# Designing a minibinder against a C_GCAxxG_C_C family protein, one substitution set at a time

The target is a C_GCAxxG_C_C family protein from Desulfovibrionaceae.

Target sequence: MNGKKARYHFDQGYMCAESVLLAICEAEQIDSPCVPAIATAFCSGISRTKGLCGALTGGIMGISLIHGRTKPSKSHEACYELTRLLTEHFQNKYKTDNCFELTNCDFSTSEGSKKFKIDGLKEKICLNLVEEVTDYTLELLRLQKEN

Starting binder, the first reference: NNFEFEPDMTPEEAELVRRIKAAEKRIYAYIRRLLELSRSGDDSEETRREIERILRELREENARQKGLQAEFRRLKRERLAKQN

Computed backbone of the complex, before any changes:
Amino acid sequence: MNGKKARYHFDQGYMCAESVLLAICEAEQIDSPCVPAIATAFCSGISRTKGLCGALTGGIMGISLIHGRTKPSKSHEACYELTRLLTEHFQNKYKTDNCFELTNCDFSTSEGSKKFKIDGLKEKICLNLVEEVTDYTLELLRLQKEN
Amino acid sequence: NNFEFEPDMTPEEAELVRRIKAAEKRIYAYIRRLLELSRSGDDSEETRREIERILRELREENARQKGLQAEFRRLKRERLAKQN
Repeated sequence: MNGKKARYHFDQGYMCAESVLLAICEAEQIDSPCVPAIATAFCSGISRTKGLCGALTGGIMGISLIHGRTKPSKSHEACYELTRLLTEHFQNKYKTDNCFELTNCDFSTSEGSKKFKIDGLKEKICLNLVEEVTDYTLELLRLQKEN
Repeated sequence: NNFEFEPDMTPEEAELVRRIKAAEKRIYAYIRRLLELSRSGDDSEETRREIERILRELREENARQKGLQAEFRRLKRERLAKQN
């Protein structure tokens, strides 16, 4: 259900990582002045460098906001375990976690950006990715809390 | 609540930390399995029964871990109080 909020944000002009992070923070009732700004660089496959999918990194940032640490004396185990479960799910479902491999668009070029728009790849691929990652991440977080 | 090994721990405290960490690994394995089943698209009675069984195991493991954590906190408080 909250994955549709990520789709809504993406449709309103936020980008993939921003949309996922916003939706997670809304569901978890987190109000941070760094959200969604900390996600911006991860959009477009890490700023058009053919890096990780922004939907995935948005989910990872969401986990980290809740389970990350601010002191080196604190444990990272919950954060790492939840992140591992999310990344393994993503890779199992989509066979890659790379933006260029998912879209076949090199966003550093005008040709890649035009292909993305003309072929409707936001609607065919990326909207589904943000919805799935948001829903999966929130279910991970819910099950972790109930335990 | 940081359940990590520390230099001044008693052997009893260290054993509790080991058991807490082992329980945590089992908890995340159960979570992974629950998500695999619930998102498989298989809504058969067999799958629903397996989900219910794993939820029960997860609740029991959480209760066990919480008991271990409470015992560890108790022993640590007693040790630190004796140092004063």

Everything below, structures and outcomes alike, was computed by a structure prediction model, and none of it has been tested at the bench.

## 1. N2R and Y28S

In the binder's N-terminal loop, the N2 side chain hydrogen-bonded to the backbone of the target's S73. On helix 1, Y28 packed against the target's E81, L82 and Q144 and hydrogen-bonded to Q144.

Tagged N2R and Y28S, the binder was predicted to bind the target far less readily, so the reference stayed. The model could not place this variant with confidence, leaving no contacts to read. S28 is probably too small to replace the tyrosine's packing.

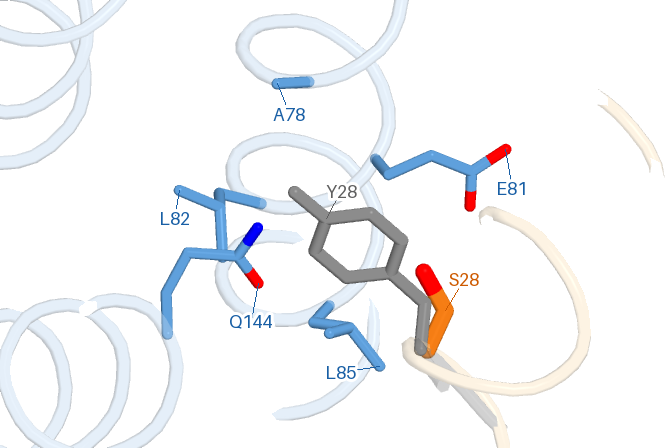
Close-up of Y28S near target residues E81, L82 and Q144, with the old side chain gray, the new one orange and the target blue. Here and below, any dashes link polar atoms that lie close in one sampled model; a bond that most other predictions lack is treated as absent in the text.

## 2. N2S and L35R

N2 changed again, this time to serine. L35, on helix 1, lay against the target's Y136, E139, L140 and L143.

This substitution set was predicted to underperform the reference by a wide margin, and the reference was kept. No reliable pose emerged. R35 would put a charge beside L140 and L143, a likely poor match for apolar side chains.

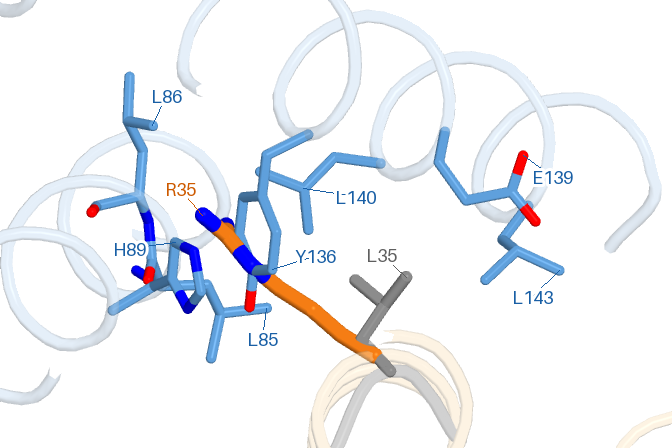
Close-up of L35R, laid onto the earlier design's pose, near target residues Y136, E139, L140 and L143.

## 3. I31Y and L34W

Both residues sit on helix 1. I31 packed on the target's L143, and L34 only grazed the same leucine.

The I31Y, L34W mutant was expected to bind the target far less avidly than the reference, which remained in place. Its position on the target was too uncertain to interpret. Two large aromatic rings may have been too bulky for this stretch.

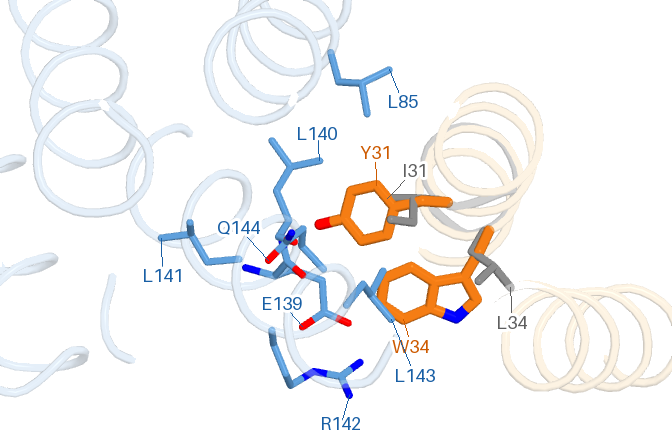
Close-up of I31Y and L34W, laid onto the earlier design's pose, near target residues L85, L140 and L143.

## 4. E4N and R39A

E4, in the N-terminal loop, hydrogen-bonded to the target's S75. R39, on helix 1, formed a salt bridge with the target's E132 and packed on Y136.

The binder bearing E4N and R39A was predicted to engage the target much less tightly than the reference, which carried on unchanged. The model gave no trustworthy interface. Both edits put polar contacts at risk, but nothing here shows which one mattered.

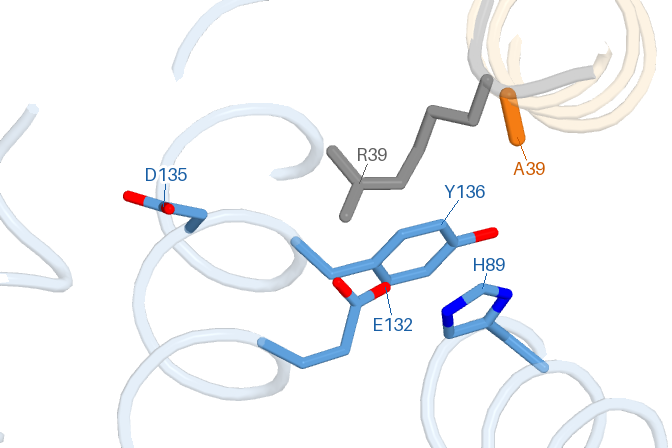
Close-up of R39A near target residues E132, D135 and Y136.

## 5. L34M and R39K

L34 became methionine, another flexible apolar residue, and R39 became lysine, which keeps the positive charge facing the target's E132.

For L34M and R39K, predicted binding to the target was far lower, and the reference held. Again the pose was too doubtful to yield contacts. Both swaps are conservative, so the old contacts do not readily explain so large a drop.

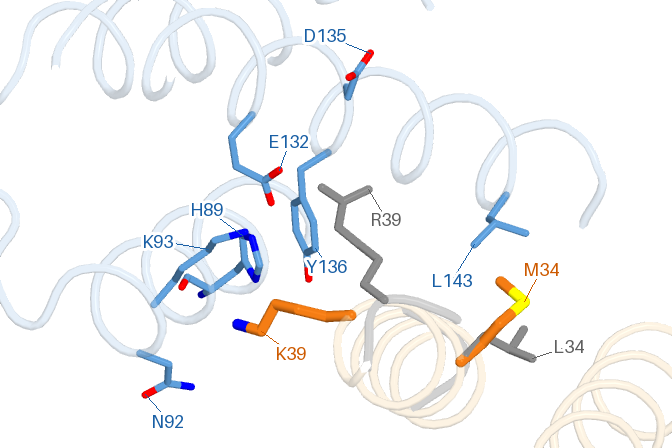
Close-up of R39K and L34M, laid onto the earlier design's pose, near target residues E132, Y136 and L143.

## 6. I31L and L35K

I31L kept an aliphatic side chain of the same size against the target's L143. L35K placed a long, charged one where leucine had met Y136, E139, L140 and L143.

Tagged I31L and L35K, the binder was predicted to bind far less readily, and the reference was retained. No dependable contacts could be assigned. The likelier burden is the lysine's charge near apolar L140 and L143.

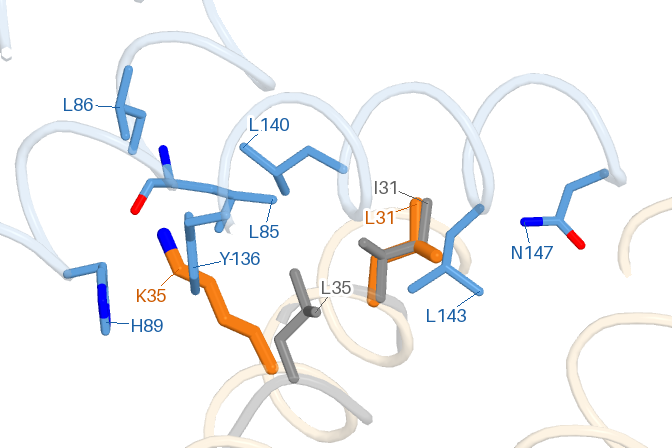
Close-up of L35K and I31L, laid onto the earlier design's pose, near target residues L85, Y136, L140 and L143.

## 7. N2V, R32H, R39L and L58Q

N2 and R39 had the contacts already described. R32, on helix 1, packed on the target's L85 but sat near the like-charged R84. L58, on helix 2, packed on N147.

This set was predicted to fall far short of the reference, which stayed. The model did not settle on a pose. V2 cannot replace the asparagine's side-chain hydrogen bond, one possible cost among four simultaneous changes.

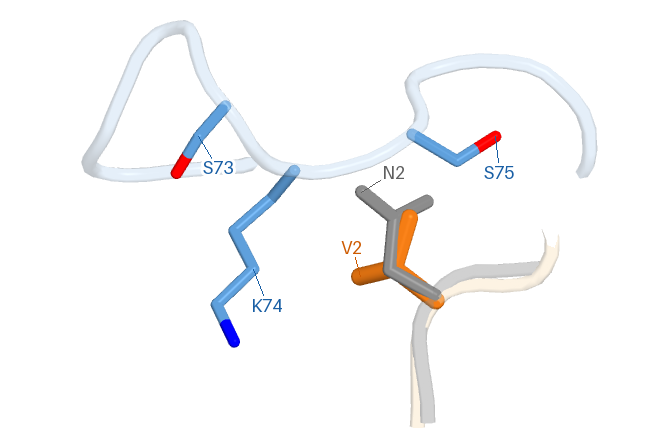
Close-up of N2V, laid onto the earlier design's pose, near target residues S73, K74 and S75.

## 8. I31V and K66N

I31V trimmed the side chain that packed on the target's L143. K66, on helix 2, made only slight contact with N147.

The I31V, K66N mutant was expected to bind the target much less avidly than the reference, which was not replaced. Its placement was unreliable. Valine offers a little less apolar surface than isoleucine, but that hardly accounts for the size of the loss.

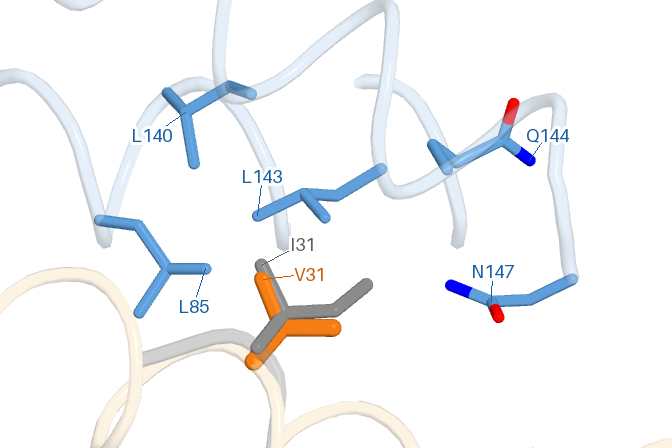
Close-up of I31V, laid onto the earlier design's pose, near target residues L85, L143 and N147.

## 9. L34M and L35Y

L34M returned, now beside L35Y, which put a large aromatic residue where leucine had packed on the target's Y136, E139, L140 and L143.

The binder bearing L34M and L35Y was predicted to engage the target far less tightly than the reference, which continued. No contacts could be read with confidence. The tyrosine may simply be too large for position 35.

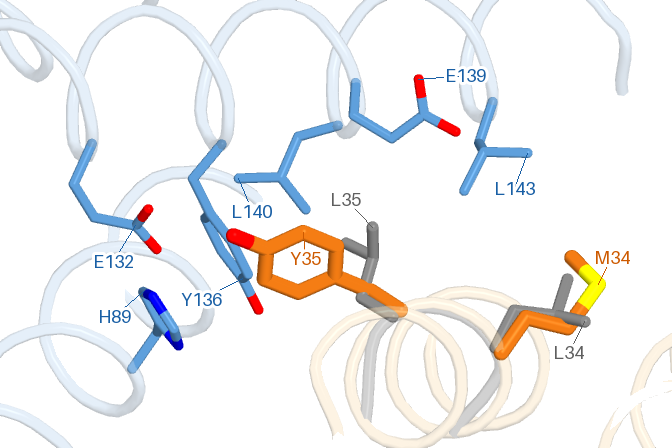
Close-up of L35Y and L34M, laid onto the earlier design's pose, near target residues Y136, E139, L140 and L143.

## 10. E24W and R39H

E24, on helix 1, lightly touched the target's E77 and A78. R39 still held its salt bridge with E132 and its packing on Y136.

For E24W and R39H, predicted binding to the target was plainly lower, and the reference was unchanged. The pose was again uncertain. W24 removes a negative charge near E77 but adds much bulk, which may not have fitted there.

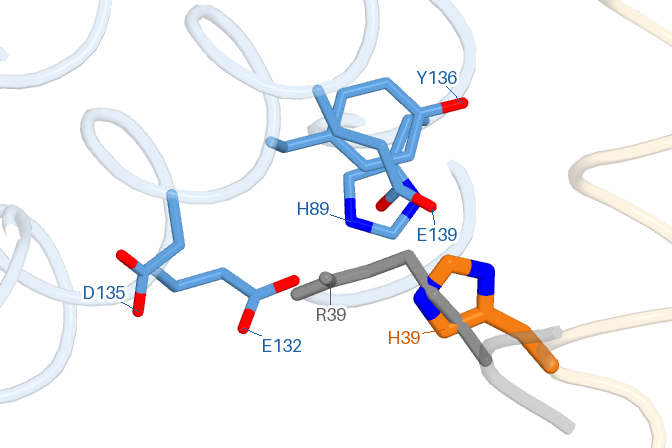
Close-up of R39H near target residues E132, D135 and Y136.

## 11. E4G, L35N, N62F and K66L

E4 hydrogen-bonded to the target's S75, and L35 packed on Y136, E139, L140 and L143. On helix 2, N62 packed on N147 and K66 brushed against it.

Tagged with these four substitutions, the binder was predicted to bind far less readily, leaving the reference as it was. The model offered no clear interface. N35 is polar and so probably suits L140 and L143 poorly, though its share cannot be separated out.

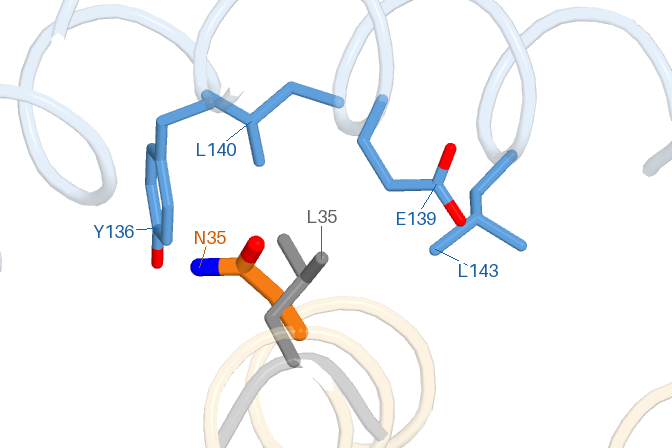
Close-up of L35N, laid onto the earlier design's pose, near target residues Y136, E139, L140 and L143.

## 12. I31L and L35V

Here both helix 1 residues stayed aliphatic. I31 had packed on the target's L143, and L35 on Y136, E139, L140 and L143.

This set was predicted to roughly match the reference, which was kept. L31 reached L85, L140, L143 and Q144, while V35 kept Y136, L140 and L143. S38 gained a hydrogen bond to E139, and N62 lost its packing on N147. These gains and losses may have offset one another.

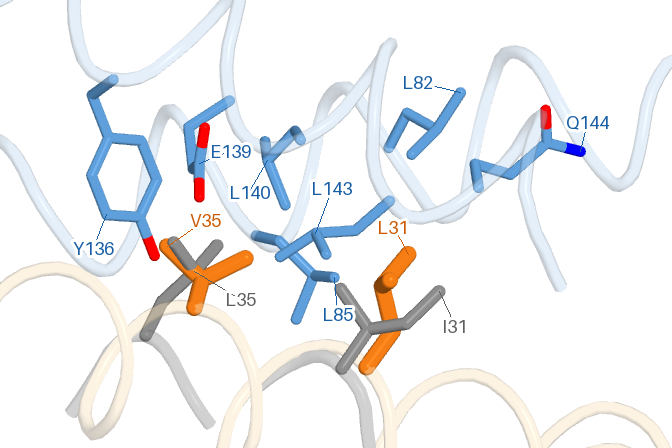
Close-up of L35V and I31L near target residues L85, Y136, L140 and L143.

## 13. N1D and L35A

N1, at the start of the binder, had no steady contact with the target. L35A cut the leucine back to a single methyl group.

The N1D, L35A mutant was expected to bind the target more avidly, a plain gain, and became the new reference. A35 packed only on Y136, and D1 just touched S75. Elsewhere, I31 also packed on L85, and S38 hydrogen-bonded to E139. The small side chain may have let neighboring residues make better contact.

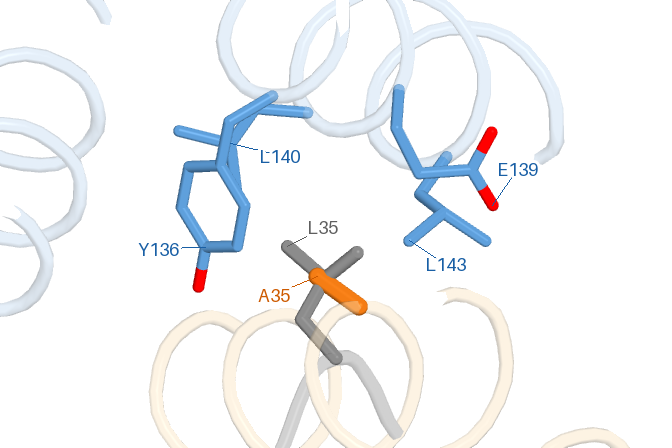
Close-up of L35A near target residues Y136, E139, L140 and L143.

## 14. Y28F, L34V, E36Q and N62V

In the new reference, Y28 packed on the target's E81, L82, L85 and Q144 and hydrogen-bonded to Q144. L34 packed on L143, E36 skimmed Y136, and N62 packed on N147.

The binder bearing these four edits was predicted to engage the target far less tightly than the reference, which stayed. No confident contacts remained to compare. F28 keeps the ring but cannot make the side-chain hydrogen bond, a possible but unproven contributor.

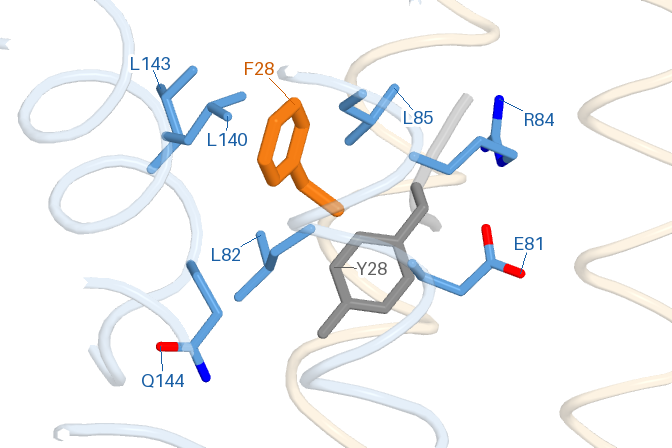
Close-up of Y28F near target residues E81, L82, L85 and Q144.

## 15. E36D and N62K

E36D shortened an acidic side chain near the target's Y136. N62K replaced a neutral residue, packed on N147, with a positively charged one.

For E36D and N62K, predicted binding to the target was plainly higher, and this variant became the reference. D36 hydrogen-bonded to Y136. The K62 side chain hydrogen-bonded to the backbone of L143, Q144 and E146 and packed on E146. L55 and L58 also packed on E146, and R59 formed a salt bridge with it. Y28 lost its hydrogen bond to Q144, so that bond seems dispensable. Added positive charge near E146 probably helped.

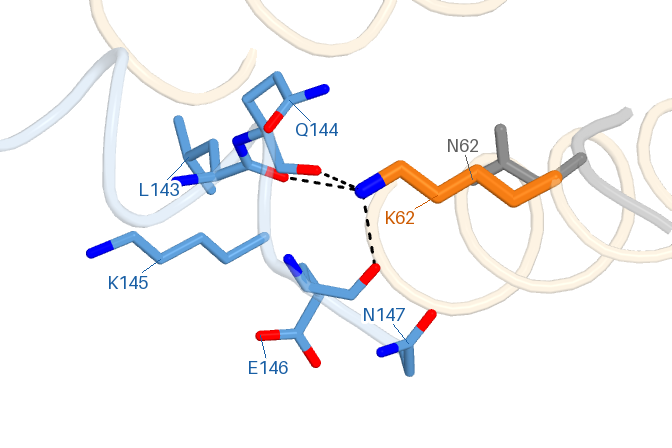
Close-up of N62K near target residues L143, Q144, E146 and N147.

## 16. A23S and E24R

A23 had no steady contact with the target, and E24 only grazed E77 and A78.

Tagged A23S and E24R, the binder was predicted to bind far less readily, so the reference remained. The binder took up a different pose, in which neither S23 nor R24 steadily touched the target. That shift may underlie the loss, but the contacts do not show what caused it.

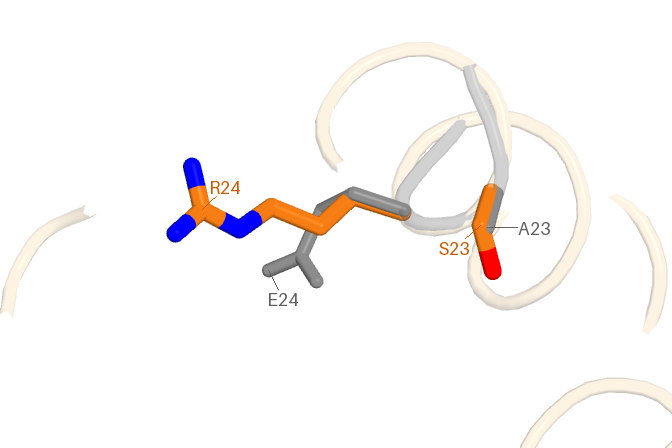
Close-up of E24R and A23S, with the old binder laid onto the new pose and no target residue close enough to be drawn.

## 17. E24R, R39A, T47V and K66R

E24R was tried again without A23S. In the reference, R39 formed salt bridges with the target's E132 and D135 and packed on D135 and Y136. T47 and K66, on helix 2, had no steady contact with the target.

This set was predicted to outperform the reference plainly, and it replaced it. R24 packed on E77 and formed a salt bridge with it, A39 kept only Y136, and R66 hydrogen-bonded to N147. V47 still touched nothing. Y28 regained its hydrogen bond to Q144, and S38 packed on E139, while I31 lost its packing on Q144. Pairing R24 with the oppositely charged E77 may have outweighed the lost salt bridges at position 39.

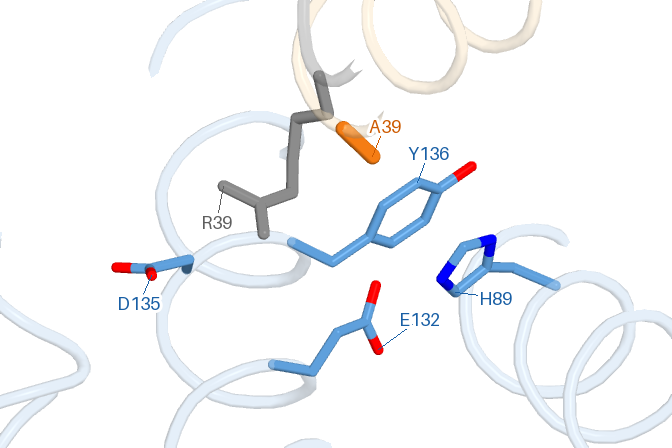
Close-up of R39A near target residues E132, D135 and Y136.

This last variant is the best design overall, predicted to be far better than the starting one: DNFEFEPDMTPEEAELVRRIKAARKRIYAYIRRLADLSASGDDSEEVRREIERILRELREEKARQRGLQAEFRRLKRERLAKQN

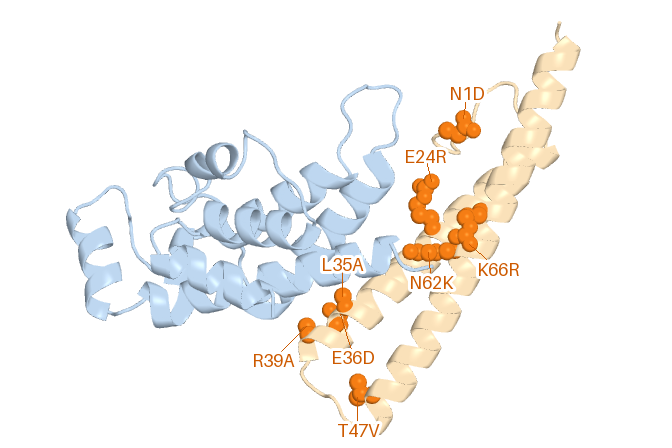
The whole final complex, with the target pale blue, the binder pale orange and the side chains that differ from the start shown as orange spheres.

## What this target wants from a binder

The predictions favor a helix 1 with an apolar face against the target's L85, Y136 and L143. Y28 is best left as an aromatic that can also hydrogen-bond, and I31 as a mid-sized aliphatic, with leucine apparently tolerated. L34 is safest unchanged, since every set that altered it fared far worse. Position 35 gives the clearest pattern: sets with alanine or valine held up or improved, while those with arginine, lysine, asparagine or tyrosine fell far behind.

Around that face, the predictions favor matching charge. Arginine at 24 can pair with E77, though it appeared in one poor set as well as the best one. On helix 2, K62 and R59 suit E146, and R66 suits N147. Aspartate at 36 can reach Y136.

Other positions are less certain. Every set that changed N2 did far worse, but always alongside other edits. R39 looks replaceable by alanine in the final context, though not in the earlier set with E4N. What to avoid is bulk or charge at 35, large aromatics at 31 and 34, and the assumption that more contacts always mean stronger predicted binding.